The binder covers a surface made mostly of loops, where aromatic and aliphatic side chains lie among charged residues and exposed backbone groups. This surface belongs to a UPF0506 domain-containing protein from Paragonimus, and the binder is a nanobody (VHH), with three variable loops, CDR1 to CDR3, on a supporting framework. All structures and binding outcomes here are computational predictions, and none comes from an experiment.

Target sequence: MMTGCVIFWSVLLLLTVKEARADDCKEVGEICDGTVFNRCCGELRCQRTFTSRGTCRQCIANGYLCGTDSHCCSKNCYFFQCRS

Starting nanobody: QVQLVESGGGSVQAGGSLRLSCAASGKGFSILNMGWFRQAPGKEREGVAALNPNTGRTYYADSVKGRFTVSLDNAKNTVYLQMNSLKPEDTALYYCAAVALVRVRGGTPELALYWGQGTQVTVSA

Backbone model:
């Protein structure tokens, strides 16, 4: 009985930890923030503003934060933001 | 992981000059863009000047073109803003900003935005 109770509680803890695992990357549309816990999967980019967390996208839309031209859907990164 | 330290603000009369400095320090990052924003009382924060350290490409707000020059000391990760022909309208809190790629364990490096503490520029008529 005690062994079974410990196993059941351990499974509940594993389910909670599973949701917080560092290897769970974020898919398109999910929240990202640049930490290992909220990183985008694969080649997805974190589409965010100057002040907030963002969402994972294949490329960054106009008006959102960028570092280089290739980050933008438009291929134009101007003054920290993607533009046409 | 990136720290930005501004200096060089102060008070001057219209027509004067000031030079702002912003040093970036820290570990595990690559700077992609670095530059200056400003915020005057009752106004939104606006971009002033920026520079891509890898290409040397510079960007200026229309209101400062020809008067302000952004430059970089590559060896020190320091960006400068030379402000000439200053006007009372240039009075604001000036912030250094940087966009960096920060290494994240187990994934693609992520974009991060960093701000300095701000340095006051006051231009009297």
């Amino acid at each position: 009985m005690m062994t079974g109770c410990v196993i059941f509680w351990s499974v509940l803890l594993l389910l909670t930890v599973k949701e917080a695992r560092a290897d769970d990357c974020k898919e398109v549309g999910e929240i990202c923030d640049g930490t290992v816990f909220n990183r985008c999967c694969g080649e997805l980019r974190c589409q965010r503003t100057f002040t907030s967390r963002g969402t994972c996208r294949q490329c960054i839309a106009n008006g959102y934060l960028c570092g280089t031209d290739s980050h933008c859907c438009s291929k134009n990164c101007y003054f920290f933001q993607c533009r046409s | 992981q990136v720290q930005l330290v501004e200096s060089g603000g102060g008070s001057v009369q219209a027509g004067g000059s000031l030079r702002l400095s912003c040093a970036a320090s820290g570990k595990g990052f690559s700077i992609l863009n670095m530059g200056w924003f400003r915020q005057a009382p009752g106004k939104e924060r606006e971009g002033v000047a920026a520079l891509n350290p890898n290409t040397g490409r510079t960007y200026y707000a229309d209101s400062v073109k020809g008067r302000f020059t952004v430059s970089l000391d590559n060896a020190k990760n320091t960006v400068y803003l030379q402000m000439n022909s200053l006007k009372p309208e240039d009075t604001a809190l000036y912030y250094c900003a940087a966009v960096a790629l920060v290494r994240v364990r187990g994934g693609t490096p992520e974009l991060a935005l960093y701000w300095g503490q701000g340095t006051q520029v006051t231009v009297s008529a």

Numbering is sequential along each chain and follows no antibody scheme. Every substitution is in the binder, and each candidate is built on and compared with the running best, initially the starting nanobody.

## Candidate 1: CDR3 position 108

Thr108Arg is predicted to be neutral and is not kept. Both residues hydrogen-bond to the backbone of target Gly42. Arginine adds packing and a salt bridge with target Glu43, but it also approaches the positive target Arg45, and that repulsion may cancel the gain.

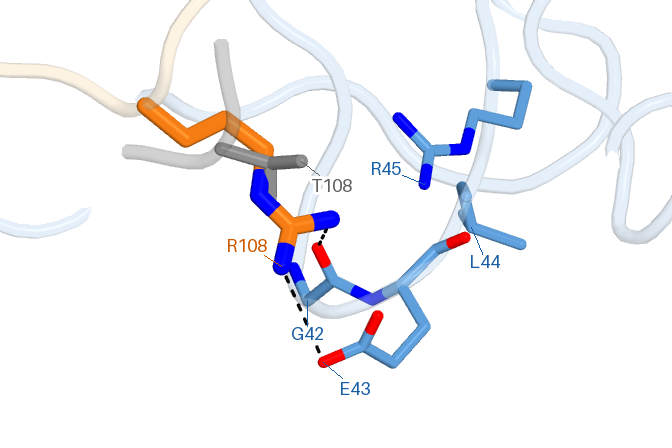
Thr108Arg, with the old side chain gray, the new one orange, and target Gly42, Glu43, Leu44 and Arg45 blue. The close-ups each come from a single predicted structure, whose polar contacts are dashed; the text goes by what most predictions agree on, which may be fewer bonds.

## Candidate 2: CDR1 and CDR3

Leu32Ser, Val104Asp, Arg105Lys and Leu111Met together leave the ranking about level, so the starting design stays. Ser32 trades packing on target Gly67 for a hydrogen bond to its backbone, and Asp104 trades packing on target Val36 and Arg39 for a salt bridge with Arg39. Met111 adds target Leu65 to its contacts, while Lys105 has no steady partner. Binder Asn33 and Thr108 lose hydrogen bonds, perhaps offsetting the gains.

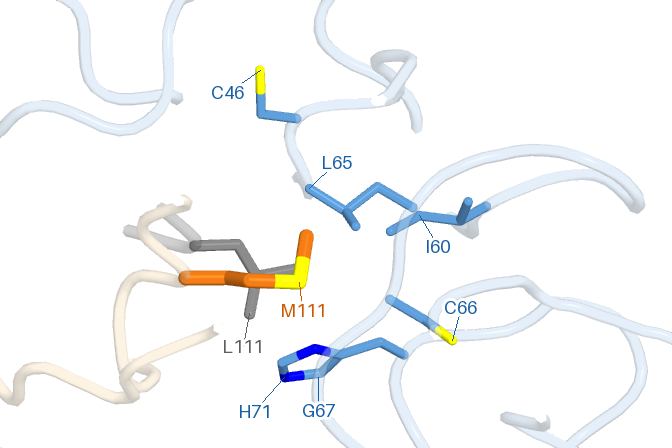
Leu111Met near target Leu65, Cys66 and His71.

## Candidate 3: CDR3 position 112

Ala112Gln ranks higher and becomes the running best. Alanine only grazes target Arg48, and glutamine adds an equally faint contact with target Gly34. Binder Thr108 and Glu110 lose hydrogen bonds to the target backbone, so the contacts do not explain the improvement.

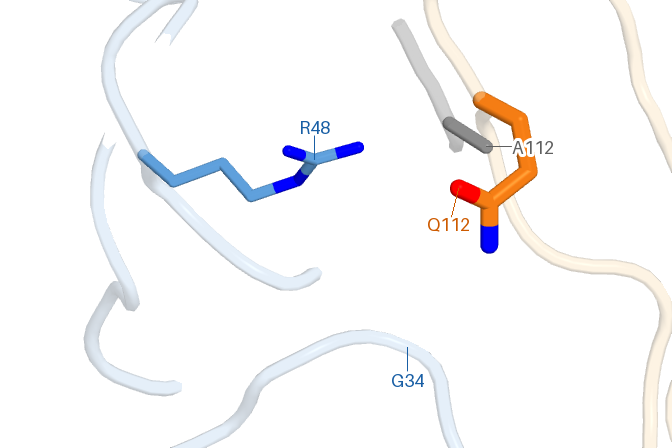
Ala112Gln beside target Gly34 and Arg48.

## Candidate 4: CDR2 and CDR3

The pair Ala50Trp and Gly106Leu is disfavored by the calculation and dropped. In CDR2, Ala50 rests against target Phe79, whereas tryptophan spreads across target Cys77 to Phe80. In CDR3, Leu106 loses glycine's light contact with target Arg39. Crowding at position 50 or lost flexibility at 106 could outweigh the broader packing.

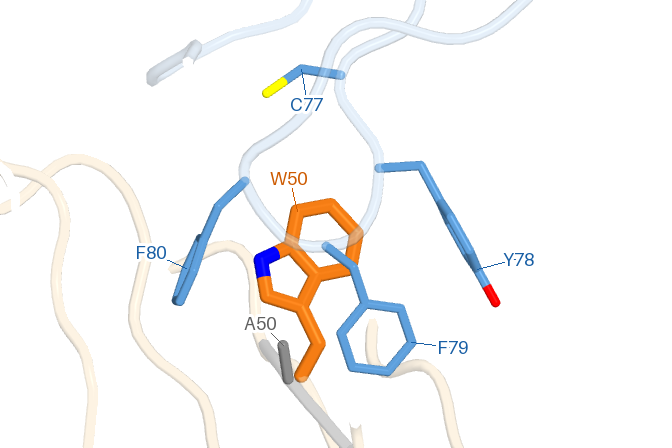
Ala50Trp with target Cys77, Tyr78, Phe79 and Phe80.

## Candidate 5: CDR3 position 105

Arg105Gly ranks about the same, leaving the running best unchanged. Arginine merely brushes target Val36, and glycine makes no lasting contact, which suggests that this side chain contributes little.

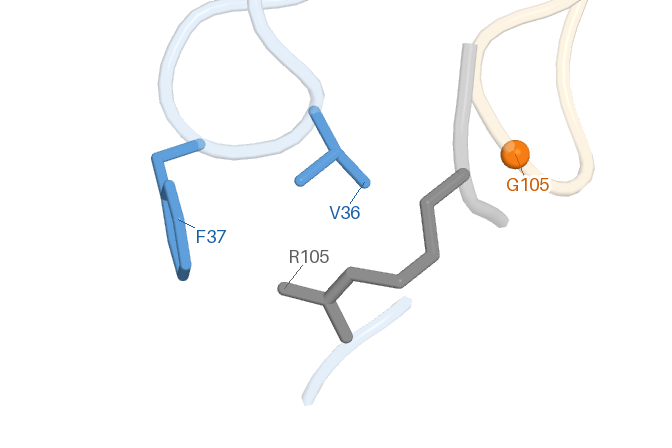
Arg105Gly near target Val36 and Phe37.

## Candidate 6: positions 32 and 113

Combining Leu32Gly in CDR1 with Leu113Phe in CDR3 is predicted to be strongly deleterious, and both leucines stay. Leu32 lies against target Gly67, and Leu113 against target Phe50, Leu65 and Phe80. The variant cannot be placed reliably on the target. Glycine may remove useful packing, or the rigid ring may fit poorly where leucine sat.

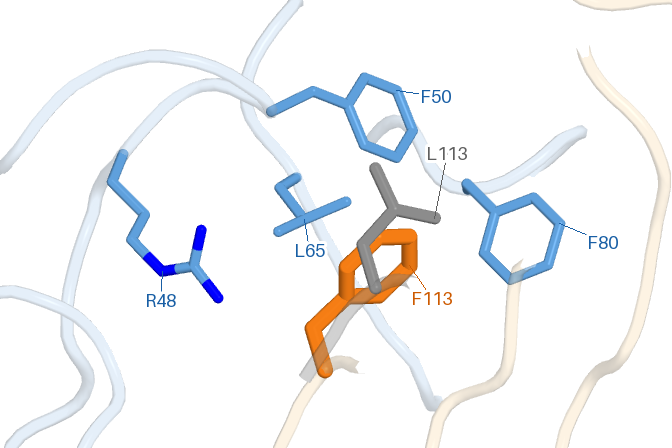
Leu113Phe among target Arg48, Phe50, Leu65 and Phe80.

## Candidate 7: CDR3 position 97

Ala97Trp ranks far lower and is discarded. Alanine's methyl group meets target Phe80, and with tryptophan the calculation finds no convincing bound arrangement. Since this is the only substitution, the likely lesson is that the site has no room for a large ring.

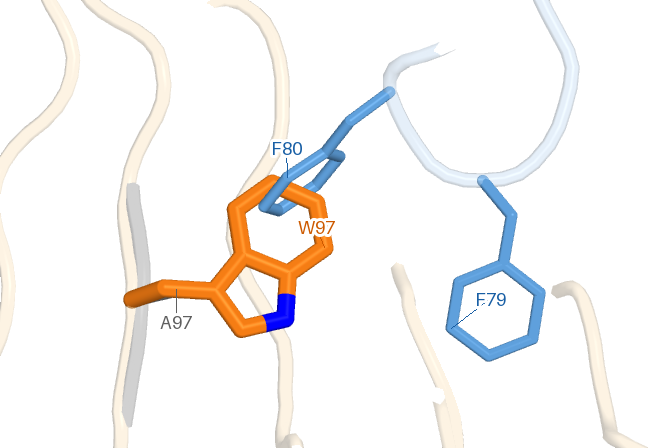
Ala97Trp, laid onto the earlier design's pose, with target Phe79 and Phe80.

## Candidate 8: all three loops

Gly35Asp, Arg57His, Ala98Gly and Val99Ile are jointly predicted to be neutral and are not adopted. In CDR1, Asp35 turns a faint contact with target Phe80 into packing and hydrogen-bonds to the backbone of target Phe79. In CDR3, Ile99 additionally reaches target Leu65, while position 98 stays marginal. In CDR2, His57 gives up the salt bridge to target Asp69, although binder Asn52 now bonds to that residue. Binder Asn33, Tyr59 and Trp115 each lose an aromatic partner, so gains and losses may balance.

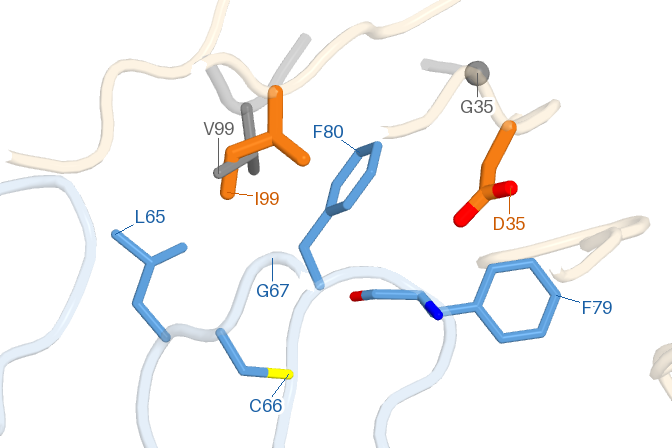
Val99Ile and Gly35Asp with target Leu65, Gly67, Phe79 and Phe80.

## Candidate 9: CDR1 position 33

Asn33Arg is favored by the calculation and carried forward. Asparagine hydrogen-bonds to the backbone of target Gly67 and leans on target Phe80. Arginine keeps both contacts, adds bonds to the backbone of target Cys77 and Phe79, and packs against Gly67 and Cys77. Its reach and multiple donors seem to suit these backbone carbonyls, even though binder Arg57 loses its salt bridge.

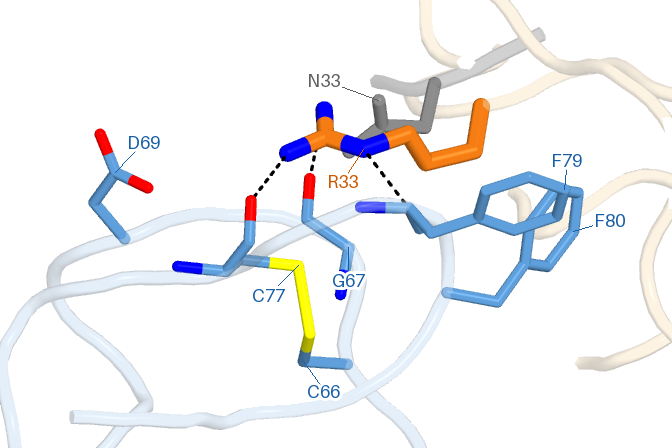
Asn33Arg with target Gly67, Cys77, Phe79 and Phe80.

## Candidate 10: CDR2 and CDR3

With Tyr59His, Val99Ala, Arg105Leu and Thr108Arg, the design ranks far lower and is set aside. In CDR2, His59 keeps target Tyr78 but loses Phe79, and in CDR3, Ala99 keeps target Phe80 but loses Leu65. Leu105 has no stable contact, and Arg108 exchanges the bond to target Gly42 for a salt bridge with Glu43. Thinner hydrophobic packing at 59 and 99 is a plausible cause, though neither is tested alone.

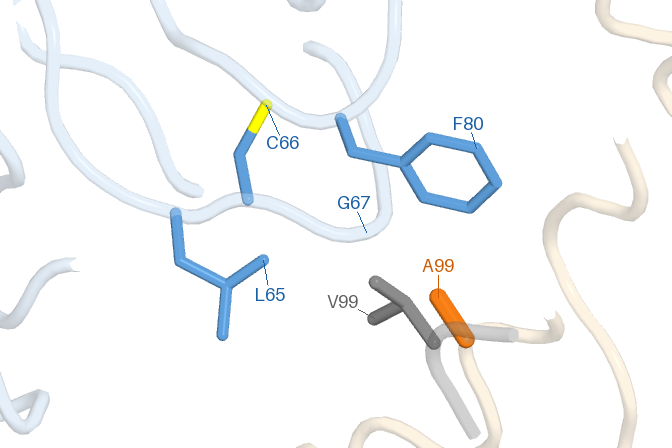
Val99Ala near target Leu65, Cys66, Gly67 and Phe80.

## Candidate 11: CDR1 position 30

Ser30Thr is predicted to be neutral, and the running best stands. Neither residue steadily touches the target, so the extra methyl group probably has nothing to engage.

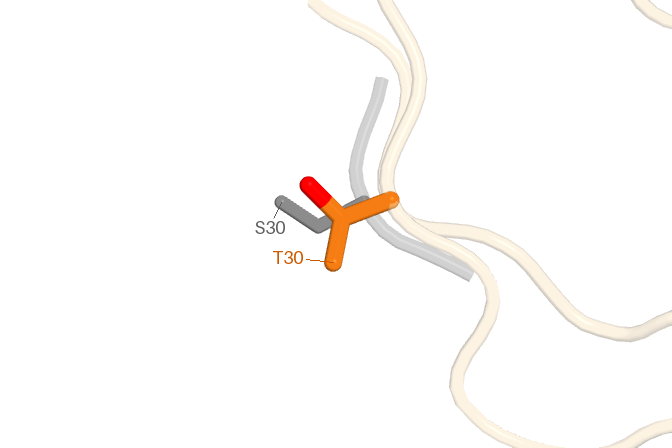
Ser30Thr, with no target residue close enough to draw.

## Candidate 12: CDR2 and CDR3

Tyr59Val, Val104Trp, Glu110Asp and Leu113Met are strongly disfavored as a group, and none is kept. In the running best, these positions pack against target Tyr78 and Phe79, Val36, Gly34, and Phe50, respectively. Reshaping all four leaves no dependable model of the complex, so the damage cannot be assigned to any one.

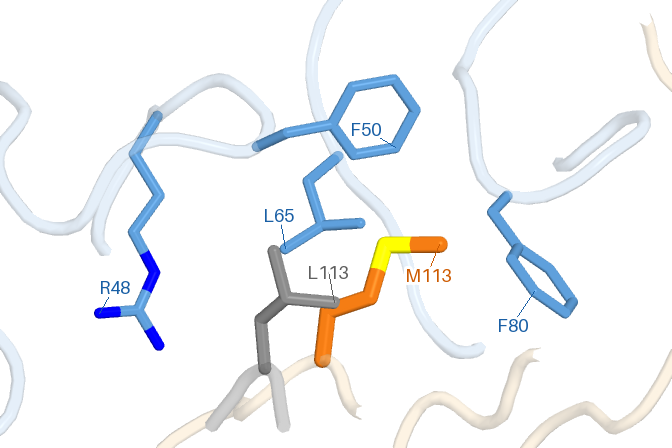
Leu113Met with target Arg48, Phe50, Leu65 and Phe80.

## Candidate 13: positions 35 and 59

Gly35Leu in CDR1 with Tyr59His in CDR2 ranks far lower and is dropped. Its placement on the target is uncertain. Gly35 lies just within reach of target Phe80, where leucine might crowd the ring, although aspartate is accommodated in candidate 8. Histidine may also cover target Tyr78 and Phe79 less well than tyrosine does.

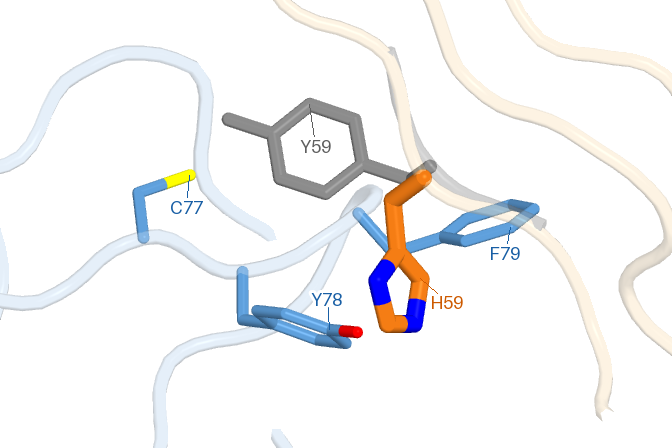
Tyr59His, laid onto the earlier design's pose, with target Cys77, Tyr78 and Phe79.

## Candidate 14: positions 31 and 108

Ile31Leu in CDR1 and Thr108Arg in CDR3 are together predicted to be beneficial, and both enter the running best. Position 31 has no steady target contact before or after. Thr108 bonds to the backbone of target Gly42, while the longer arginine reaches that of target Leu44. Packing on target Leu65 passes from binder Val99 to Leu111. Thr108Arg alone is neutral in candidate 1, so the gain may depend on Leu31 or on the substitutions adopted since.

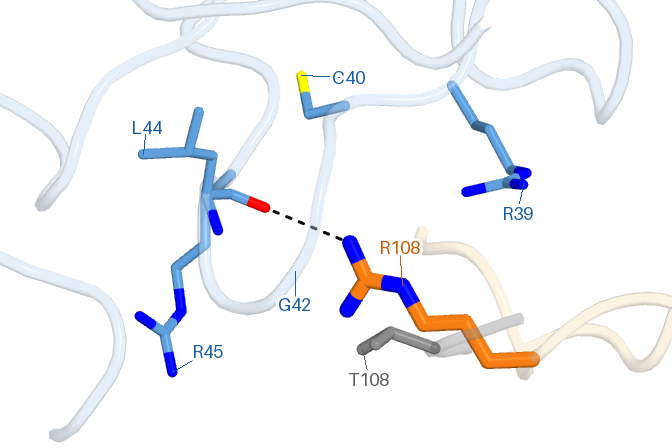
Thr108Arg with target Arg39, Cys40, Gly42, Leu44 and Arg45.

## Candidate 15: CDR2 position 53

Pro53Val leaves the ranking essentially unchanged and is not retained. Neither side chain holds a target contact. A salt bridge appears between binder Arg33 and target Asp69, with no evident benefit.

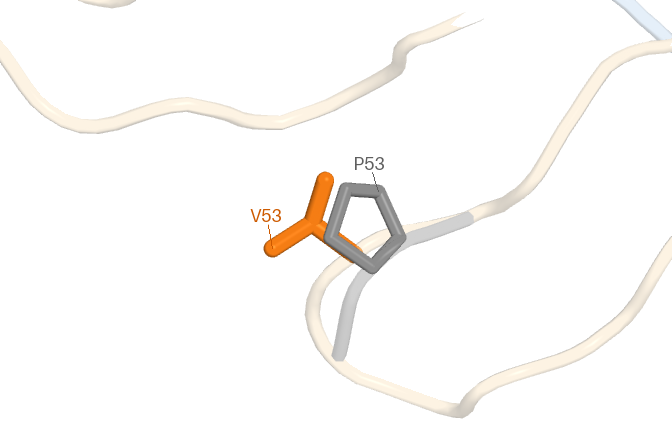
Pro53Val, with no target residue near enough to show.

## Candidate 16: CDR1 and CDR3

The design carrying Ser30Thr, Arg33Trp, Met34Arg and Val104Leu ranks higher and takes over as the running best. Of arginine's hydrogen bonds, Trp33 keeps only the one to the backbone of target Cys77, but its broad ring packs against target Gly67 and the whole stretch from Cys77 to Phe80. Leu104 settles on target Thr35 and Val36, where valine had ceased to make steady contact. Thr30 still has no partner, and position 34 still only skims target Phe80.

Elsewhere, binder Arg57 engages target Asn76 and Tyr78, and binder Leu32 reaches target Thr68, while binder Ala50 and Leu113 lose their packing on target Phe80. Better nonpolar coverage at 33 and 104 is a reasonable explanation, but neither substitution is isolated.

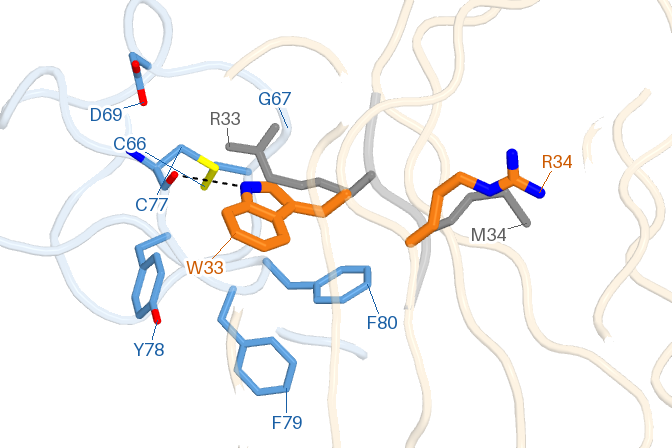
Arg33Trp and Met34Arg with target Gly67, Asp69 and Cys77 to Phe80.

## Candidate 17: CDR1 and CDR3

Leu32Pro, Arg34Tyr, Leu104Phe and Gly107Ala are predicted to be strongly deleterious in combination and are discarded. Pro32 loses target Thr68 and Phe104 loses target Thr35, while positions 34 and 107 remain peripheral. Binder Gly106 loses its backbone bond to target Arg39, though binder Arg108 and Leu111 gain hydrogen bonds. Introducing proline and removing glycine both restrict the backbone, which may distort the loops.

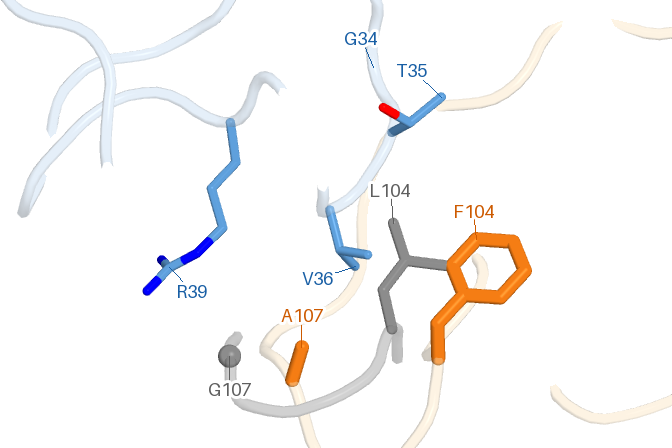
Leu104Phe and Gly107Ala near target Gly34, Thr35, Val36 and Arg39.

## Candidate 18: CDR2 and CDR3

Asn52Ala, Ala98Tyr, Leu101Ile and Glu110Phe together rank far lower, so the running best holds. The first three positions have only glancing contacts at most. Phe110 replaces glutamate's salt bridge to target Arg39 with packing on target Gly34. Despite new contacts from binder Leu111 and Gln112, binder Trp33 loses its hydrogen bond and Arg57 lets go of target Asn76 and Tyr78. These lost interactions may account for the fall.

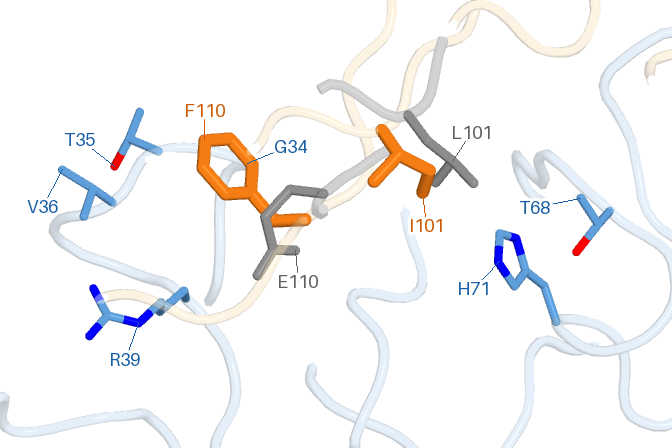
Glu110Phe and Leu101Ile with target Gly34, Arg39, Thr68 and His71.

## The resulting design

Candidate 16 is the overall best, ranking far higher than the start, with a confidently predicted interface. Relative to the start it carries Ser30Thr, Ile31Leu, Asn33Trp, Met34Arg, Val104Leu, Thr108Arg and Ala112Gln.

Final sequence: QVQLVESGGGSVQAGGSLRLSCAASGKGFTLLWRGWFRQAPGKEREGVAALNPNTGRTYYADSVKGRFTVSLDNAKNTVYLQMNSLKPEDTALYYCAAVALVRLRGGRPELQLYWGQGTQVTVSA

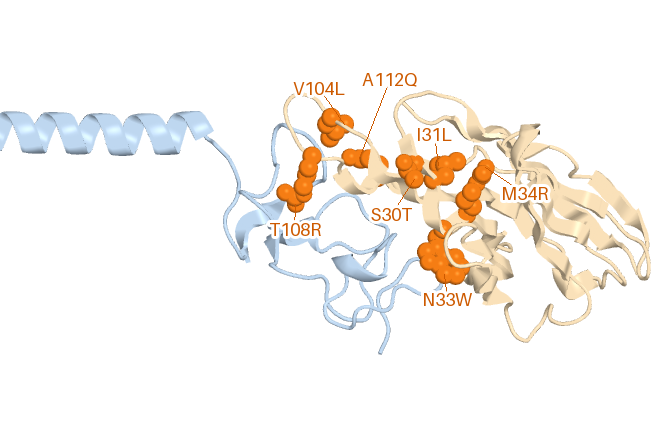
The whole final complex, with the target pale blue, the binder pale orange, and side chains that differ from the start as orange spheres.

The predictions favor a binder that covers target Phe50, Leu65 and Tyr78 to Phe80 with hydrophobic side chains: aromatic Trp33 and Tyr59, framework Phe37 and Trp115, and aliphatic Val99, Leu111 and Leu113. At binder position 33 they favor a large residue that both packs and donates a hydrogen bond to the target backbone, as arginine and tryptophan do. Leucines at 32 and 104 extend the packing. Polar binder contacts complete the modelled interface: Glu110 and the backbone of residues 105 and 106 hold target Arg39, Arg108 and Gln112 bond to the target backbone, and Arg57 bonds to target Asn76.

The clearest thing the predictions disfavor is tryptophan at binder position 97, where a small residue appears necessary beside target Phe80. They also argue against replacing Tyr59, Glu110 or Leu113, adding bulk at 50, and placing glycine or proline at 32, although those warnings rest on combined substitutions and are less certain.